# Side-chain swaps in a minibinder against a Borrelia DUF261 protein

The target is a DUF261 family protein from an unclassified Borrelia.

Target sequence: MKVRQDDQRLFFKIREWGCYLLSLHYWVSYFKKIVFEYEDINSNYKIFKTRGYINENCYINDPVGILRQFGIFTTVRYESGGYKCSQKEFEISEIKNRGSSSHFIATRDDMVLYDGLSLVNRRLEHRDVFSKRIFSLQEGGFLV

Starting binder: QREVQPFDPDLHESMGGEAKVELDASGKYYIITMRIKLASNPSREITSRFRARLVDGKYEVLN

Computed backbone of the complex, before any changes:
Amino acid sequence: MKVRQDDQRLFFKIREWGCYLLSLHYWVSYFKKIVFEYEDINSNYKIFKTRGYINENCYINDPVGILRQFGIFTTVRYESGGYKCSQKEFEISEIKNRGSSSHFIATRDDMVLYDGLSLVNRRLEHRDVFSKRIFSLQEGGFLV
Amino acid sequence: QREVQPFDPDLHESMGGEAKVELDASGKYYIITMRIKLASNPSREITSRFRARLVDGKYEVLN
Repeated sequence: MKVRQDDQRLFFKIREWGCYLLSLHYWVSYFKKIVFEYEDINSNYKIFKTRGYINENCYINDPVGILRQFGIFTTVRYESGGYKCSQKEFEISEIKNRGSSSHFIATRDDMVLYDGLSLVNRRLEHRDVFSKRIFSLQEGGFLV
Repeated sequence: QREVQPFDPDLHESMGGEAKVELDASGKYYIITMRIKLASNPSREITSRFRARLVDGKYEVLN
């Protein structure tokens, strides 16, 4: 995924608050082997907002619904920052300082896969991750 | 722990995608092929194919 969160062609609400939304687009691009452009992300923002998957400020109401729309069938749960995914899991990590707003990035354990603002190093310490959103793949969802 | 994963082909089509629903030759389930065209390049698309059953007028993804 090449689109950065600070791309001026993205809608203002995505540039301001869209780190989780963009991290979900990274995982869709990974599983579906597609490259999103800024137009795709802006278009999807409108659709997801209309469907109630996100609010106007990119708060993610239904990350499972977003992934399902692209044929990625999952469940999601919260885990601690030290959690390590099994073979059928993938994750989005929440980074924050105490009392600070959250920043969401796509990770695998301590490896950073996508950070729309490039705010963290390629490798994380476990104490740097406040929490994780763990997505478990459902078997029936991976026909071609 | 498994969750029911719904699929609504009419909703998918309202987003500018396509959904094709076919009953498998066995008669036991449906094969759903969904396509979504990219806004940036309509010649590019995301394709997914999966099994589903029809429960109370709604498709549920099988695993």

All structures and binding changes here are computed predictions, not experimental observations.

## Trial 1: Phe in place of Met15

The binder bearing phenylalanine in place of Met15 is predicted to stick to the target about as well as its parent, the starting sequence. In helix 1, methionine lies against the target's Ile47, Arg51 and Gln69, while the ring reaches only Ile47 and Arg51. The aromatic bulk seems to add nothing, and methionine stays.

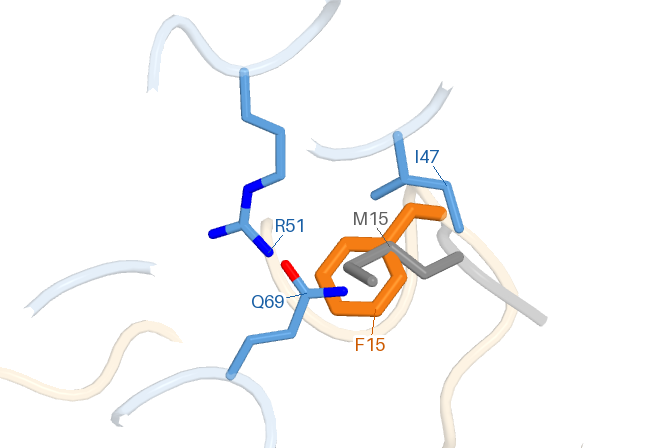
Phenylalanine (orange) in place of Met15 (gray), with target residues Ile47, Arg51 and Gln69 in blue. The close-ups each come from a single predicted structure, whose polar contacts are dashed; some don't hold up in repeat predictions, and the text doesn't count them.

## Trial 2: Ala in place of Met15, Ile in place of Val21

Alanine in place of Met15, with isoleucine in place of Val21, is favorable for predicted binding. Alanine keeps only the contact with target Ile47, and position 21, in strand 1, has no lasting target contact before or after. A smaller side chain may let the helix settle more comfortably, but neither swap can be credited alone. Both enter the parent sequence.

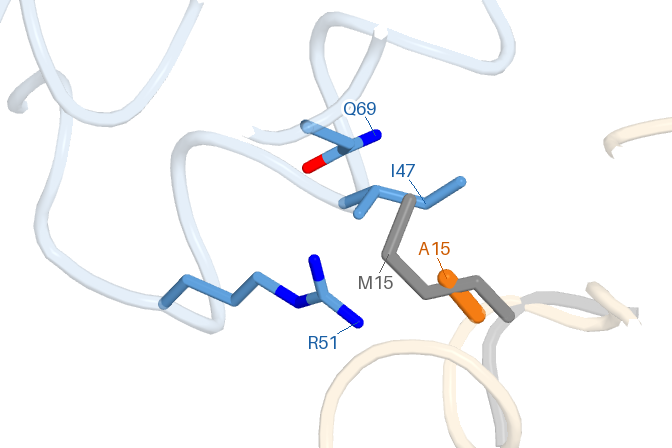
Alanine in place of Met15, with target Ile47, Arg51 and Gln69.

## Trial 3: Leu in place of Ala15

With leucine in place of Ala15, predicted affinity sinks below that of the parent sequence. Leucine reaches target Arg51 as well as Ile47, but the backbone of binder Leu11 loses its hydrogen bond to Arg51. The larger side chain may gain its contact at a neighbor's expense. Alanine stays.

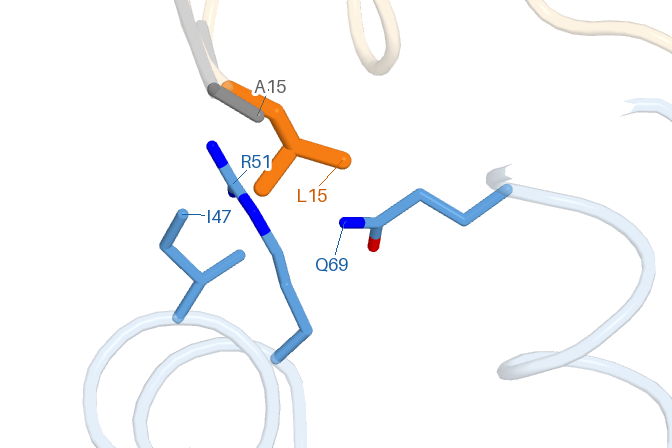
Leucine in place of Ala15, with target Ile47, Arg51 and Gln69.

## Trial 4: Leu in place of Glu3, Met in place of Ile36

A binder with leucine in place of Glu3 and methionine in place of Ile36 is expected to hold on about as well as the parent sequence. Loop position 3 rests on target Thr75 whether charged or not. In strand 2, isoleucine meets target Gln69 and Phe70, whereas methionine only grazes Gln69. Both swaps may be harmless, or their effects may cancel. Neither is kept.

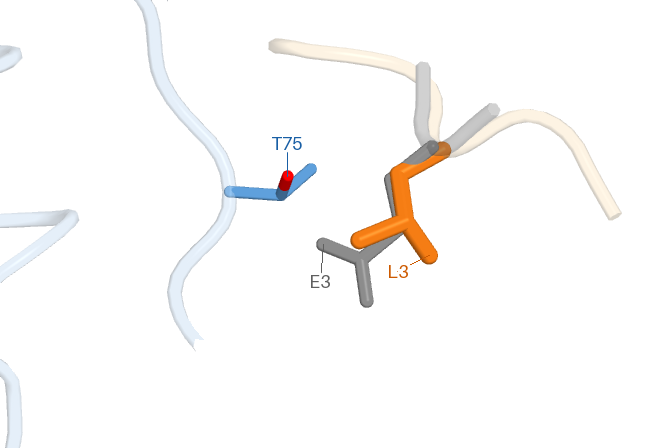
Leucine in place of Glu3, with target Thr75.

## Trial 5: Phe in place of His12

Phenylalanine in place of His12 has a favorable effect on modelled binding. The histidine, in helix 1, only brushes target Arg51 and Gln69, while phenylalanine settles against Gln69. Its larger, less polar ring probably covers that surface better and is easier to remove from water. The swap joins the parent sequence.

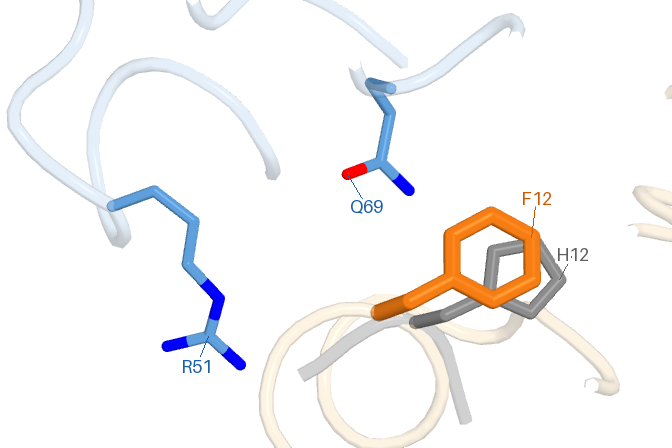
Phenylalanine in place of His12, with target Arg51 and Gln69.

## Trial 6: Tyr in place of Ile36, Phe in place of Arg49

With tyrosine in place of Ile36 and phenylalanine in place of Arg49, computed affinity falls below that of the parent sequence. Tyrosine keeps target Phe70 and trades Gln69 for a hydrogen bond to Asn44. In strand 3, Arg49 forms a backbone-to-backbone hydrogen bond with target Leu143 and leans on Val144, but phenylalanine only skims target Phe73, Gly140 and Gly141.

The binder also shifts. Its Phe12 gains target Arg51, while its Glu3 leaves target Thr75 and its Gln5 leaves target Phe73 and Gln138. The losses apparently outweigh the gains, and both swaps are dropped.

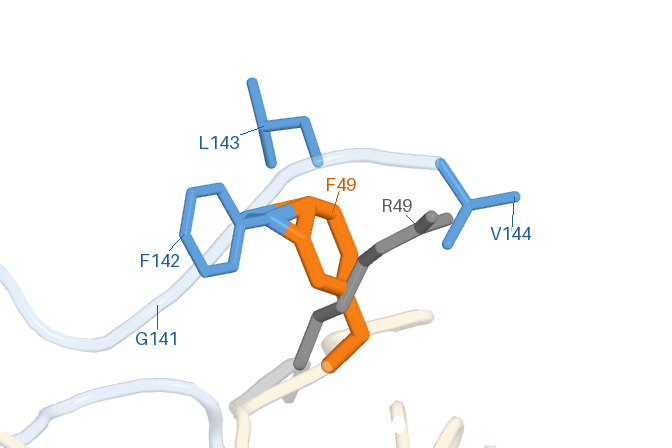
Phenylalanine in place of Arg49, with target residues Gly141 to Val144 and the old binder laid onto the new pose.

## Trial 7: Gln in place of Leu38, Glu in place of Leu62

The binder bearing glutamine in place of Leu38 and glutamate in place of Leu62 is predicted to stick far worse than the parent sequence. Both leucines are in loops: Leu38 sits against target Phe36 and Asp40, and Leu62 lightly touches target Gly140 and Gly141. The variant cannot be placed reliably, so its contacts are unknown. Leu38 has more to lose, but this trial cannot divide the blame. Both leucines stay.

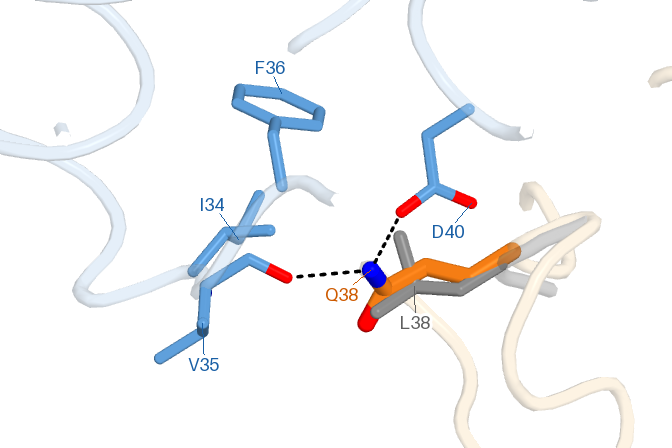
Glutamine in place of Leu38, with target Ile34, Val35, Phe36 and Asp40.

## Trial 8: His in place of Leu38

Histidine in place of Leu38 is strongly unfavorable for predicted binding. Where leucine meets target Phe36 and Asp40, this single swap leaves no trustworthy bound structure. A flat, polar ring is probably a poor substitute for an aliphatic side chain beside Phe36, and a need for hydrophobicity would fit the glutamine result too. Leucine stays.

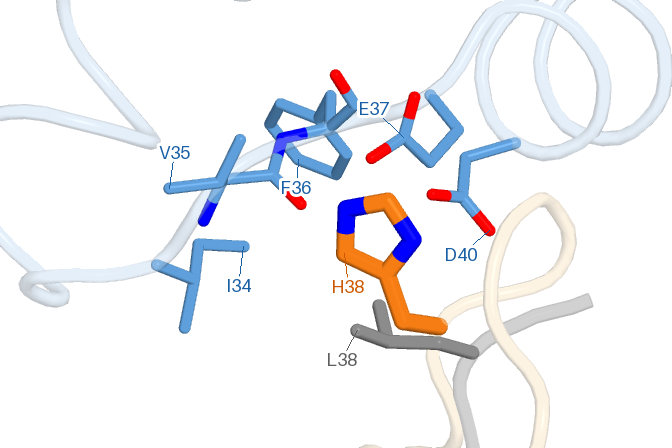
Histidine in place of Leu38, laid onto the earlier design's pose, with target Ile34, Phe36 and Asp40.

## Trial 9: Ala in place of Gln5

With alanine in place of Gln5, expected affinity sinks far below that of the parent sequence. This loop glutamine hydrogen-bonds to the target's Arg68 and Thr74 backbone, and lies against its Phe73 and Gln138. The variant has no dependable placement, presumably because a methyl group offers neither the reach nor the hydrogen bonds of the amide. Glutamine stays.

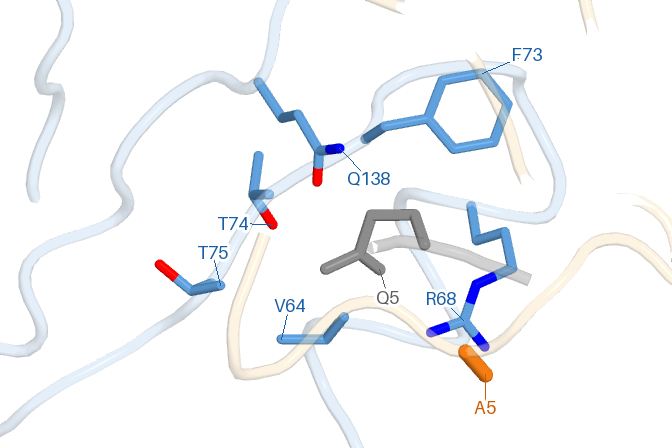
Alanine in place of Gln5, laid onto the earlier design's pose, with target Arg68, Phe73, Thr74 and Gln138.

## Trial 10: Gln in place of Ile46

A binder with glutamine in place of Ile46 is modelled as holding on far more weakly than the parent sequence. From strand 3, isoleucine nestles among target Lys32, Ile34, Phe36 and Phe70. With glutamine, no convincing complex emerges. An amide in this largely nonpolar patch would probably shed water without finding replacement hydrogen bonds. The swap is dropped.

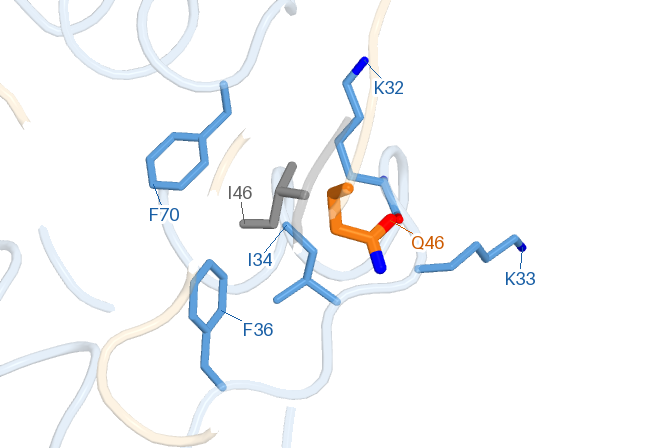
Glutamine in place of Ile46, with target Lys32, Ile34, Phe36 and Phe70.

## Trial 11: Lys in place of Phe12, Glu in place of Arg51

Lysine in place of Phe12, with glutamate in place of the binder's own Arg51, is highly unfavorable for computed binding. In the parent sequence, Phe12 covers target Gln69, while binder Arg51, in strand 3, just reaches target Gly140. The variant's position is too uncertain to read contacts from. Replacing the ring with a positive charge near the target's Arg51 could hurt, as could the charge reversal in the strand. Neither is kept.

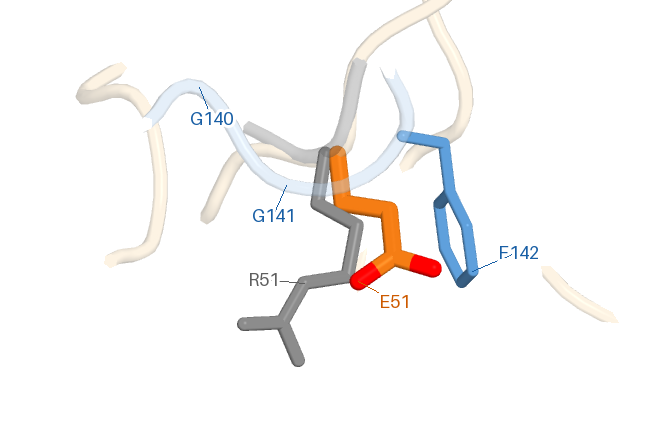
Glutamate in place of binder Arg51, laid onto the earlier design's pose, with target Gly140, Gly141 and Phe142.

## Trial 12: Glu in place of Met34, Tyr in place of Ala39

With glutamate in place of Met34 and tyrosine in place of Ala39, predicted affinity drops far below that of the parent sequence. Met34, in strand 2, lies over target Gly71, and the loop backbone at Ala39 hydrogen-bonds to target Asp40. The variant finds no reliable way to sit on the target. A buried charge or a crowded loop could each explain that, and both swaps are discarded.

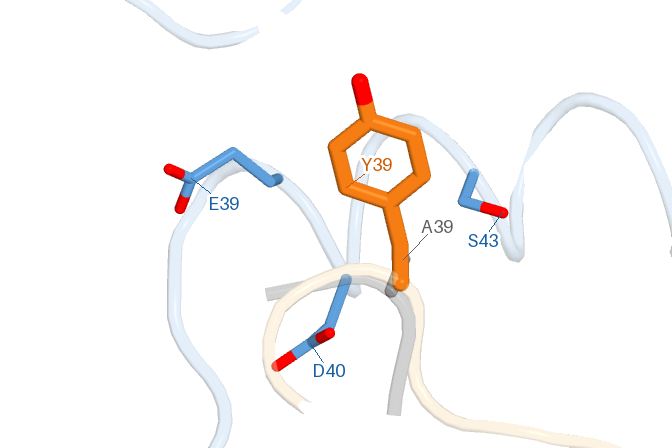
Tyrosine in place of Ala39, with target Glu39, Asp40 and Ser43.

## Trial 13: Tyr in place of Pro6 and of Phe50

The binder bearing tyrosine in place of both Pro6 and Phe50 is expected to stick far worse than the parent sequence. The loop proline rests on target Arg68, and Phe50, in strand 3, meets target Phe73. No credible complex shows what the tyrosines do. The added hydroxyl at 50 may be costly to bury, or the loop may not accommodate an aromatic ring at 6. The parent sequence stands.

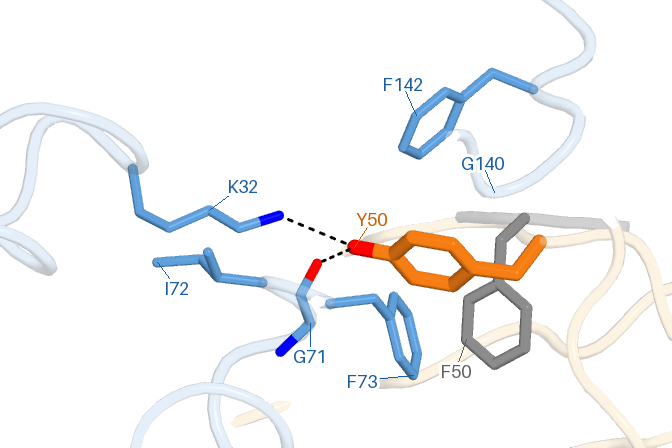
Tyrosine in place of Phe50, with target Lys32, Gly71, Phe73 and Phe142.

## Trial 14: Glu in place of Leu11, Leu in place of Ile36

Glutamate in place of Leu11, with leucine in place of Ile36, is favorable for predicted binding. In helix 1, glutamate keeps the contact with target Arg51 and adds a hydrogen bond to target Tyr53. Position 36 retains target Phe70 but gives up Gln69, and binder Arg49 loses its backbone bond to target Leu143. A carboxylate near an arginine and a tyrosine hydroxyl is a plausible source of the gain, though the leucine may contribute. Both are carried forward.

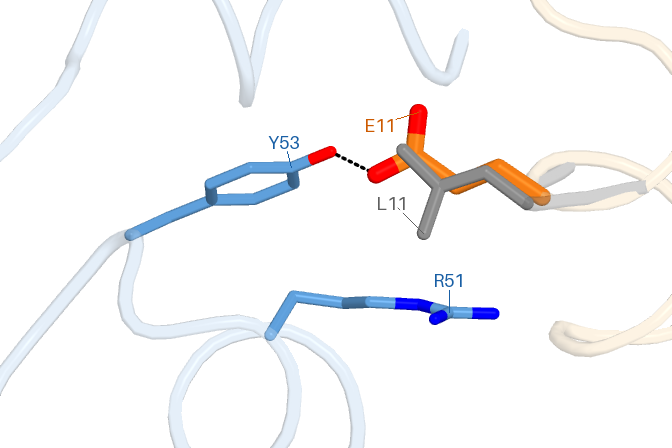
Glutamate in place of Leu11, with target Arg51 and Tyr53.

## Trial 15: Lys in place of Ala15, Phe in place of Val61

With lysine in place of Ala15 and phenylalanine in place of Val61, modelled affinity falls below that of the parent sequence. Alanine here only grazes target Ile47, Arg51 and Gln69, whereas lysine lies against the like-charged Arg51. In strand 4, position 61 keeps target Phe73 and gains Arg68, but loses its contact and backbone hydrogen bond with Gln138.

The binder moves, forming backbone hydrogen bonds from its Gly16 to target Arg51 and its Arg35 to target Gln69. Meanwhile its Gln5 loses target Gln138 and its Glu11 comes off target Arg51. Either charge repulsion or extra bulk could be responsible, and neither swap is kept.

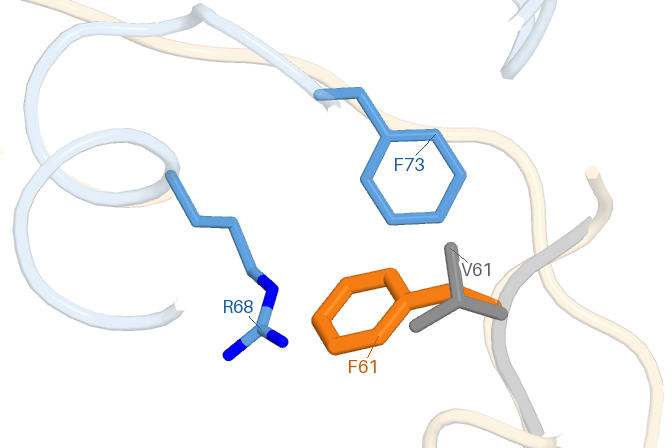
Phenylalanine in place of Val61, with target Arg68 and Phe73 and the old binder laid onto the new pose.

## Trial 16: Ser in place of Pro6

A binder with serine in place of Pro6 is predicted to stick about as well as the parent sequence. Proline by now makes only glancing contact with target Arg68 and Phe73. Serine likewise brushes Arg68, and binder Asn63 picks up target Glu139. Proline's rigidity seems dispensable, but with no clear gain it stays.

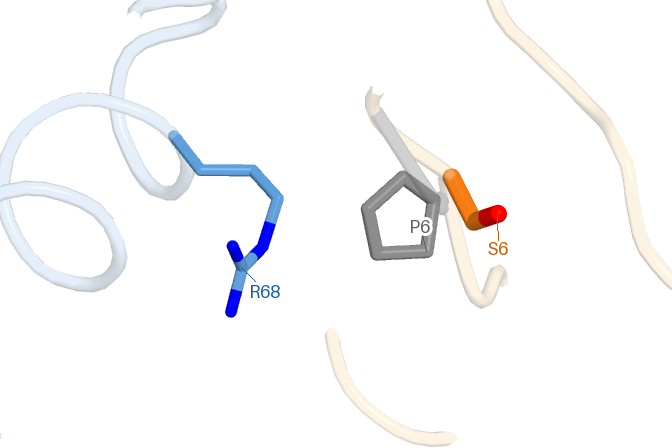
Serine in place of Pro6, with target Arg68.

## Trial 17: Ile in place of Met34

Isoleucine in place of Met34 is strongly unfavorable for computed binding. Methionine fits against target Gly71, while isoleucine only skims Phe70 and Gly71. Binder Gln5 also loses its backbone bond to target Gln138, binder Val61 loses contact with that residue, and binder Glu11 loses its bond to target Tyr53. Glycine has no side chain to meet a partner halfway, so reaching it probably takes a long, flexible one. Methionine stays.

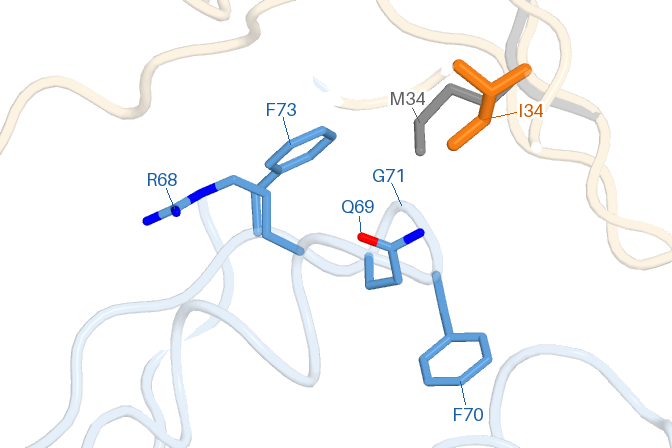
Isoleucine in place of Met34, with target Gln69, Phe70, Gly71 and Phe73.

## The resulting design

The best design comes from trial 14, and its predicted binding is far better than that of the starting binder, with a confidently modelled interface. It carries Glu11, Phe12, Ala15, Ile21 and Leu36.

Final binder: QREVQPFDPDEFESAGGEAKIELDASGKYYIITMRLKLASNPSREITSRFRARLVDGKYEVLN

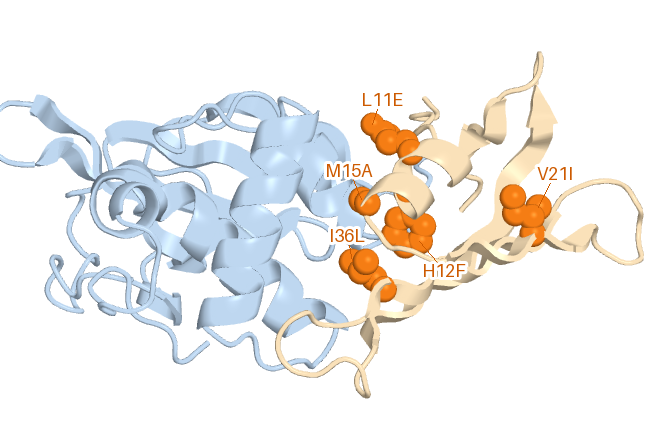
The final complex, with the target pale blue, the binder pale orange and the side chains that differ from the start as orange spheres.

## What this target wants from a binder

The predictions favor a hydrophobic center, with binder Leu38 and Ile46 around target Phe36 and the unbranched Met34 over target Gly71. They also favor binder Gln5, whose amide reaches the backbone of target Thr74. A single swap at any of these positions causes a large predicted loss. Binder Leu36 covers target Phe70, and binder Phe50 and Val61 meet target Phe73, though these positions change only in paired swaps. Further hydrogen bonds run from binder Ala39 and Ser40 to target Asp40, and from binder Ser48 to target Lys32 and the Phe70 backbone; the serines are untested.

Along helix 1, the predictions favor phenylalanine at 12, a small residue at 15 and, less certainly, glutamate at 11. They argue against polar residues at 38 and 46, shortening Gln5, branching at 34 and leucine at 15. More tentatively, they also disfavor bulky swaps that shift the binder away from target Gln138, even when new contacts form elsewhere.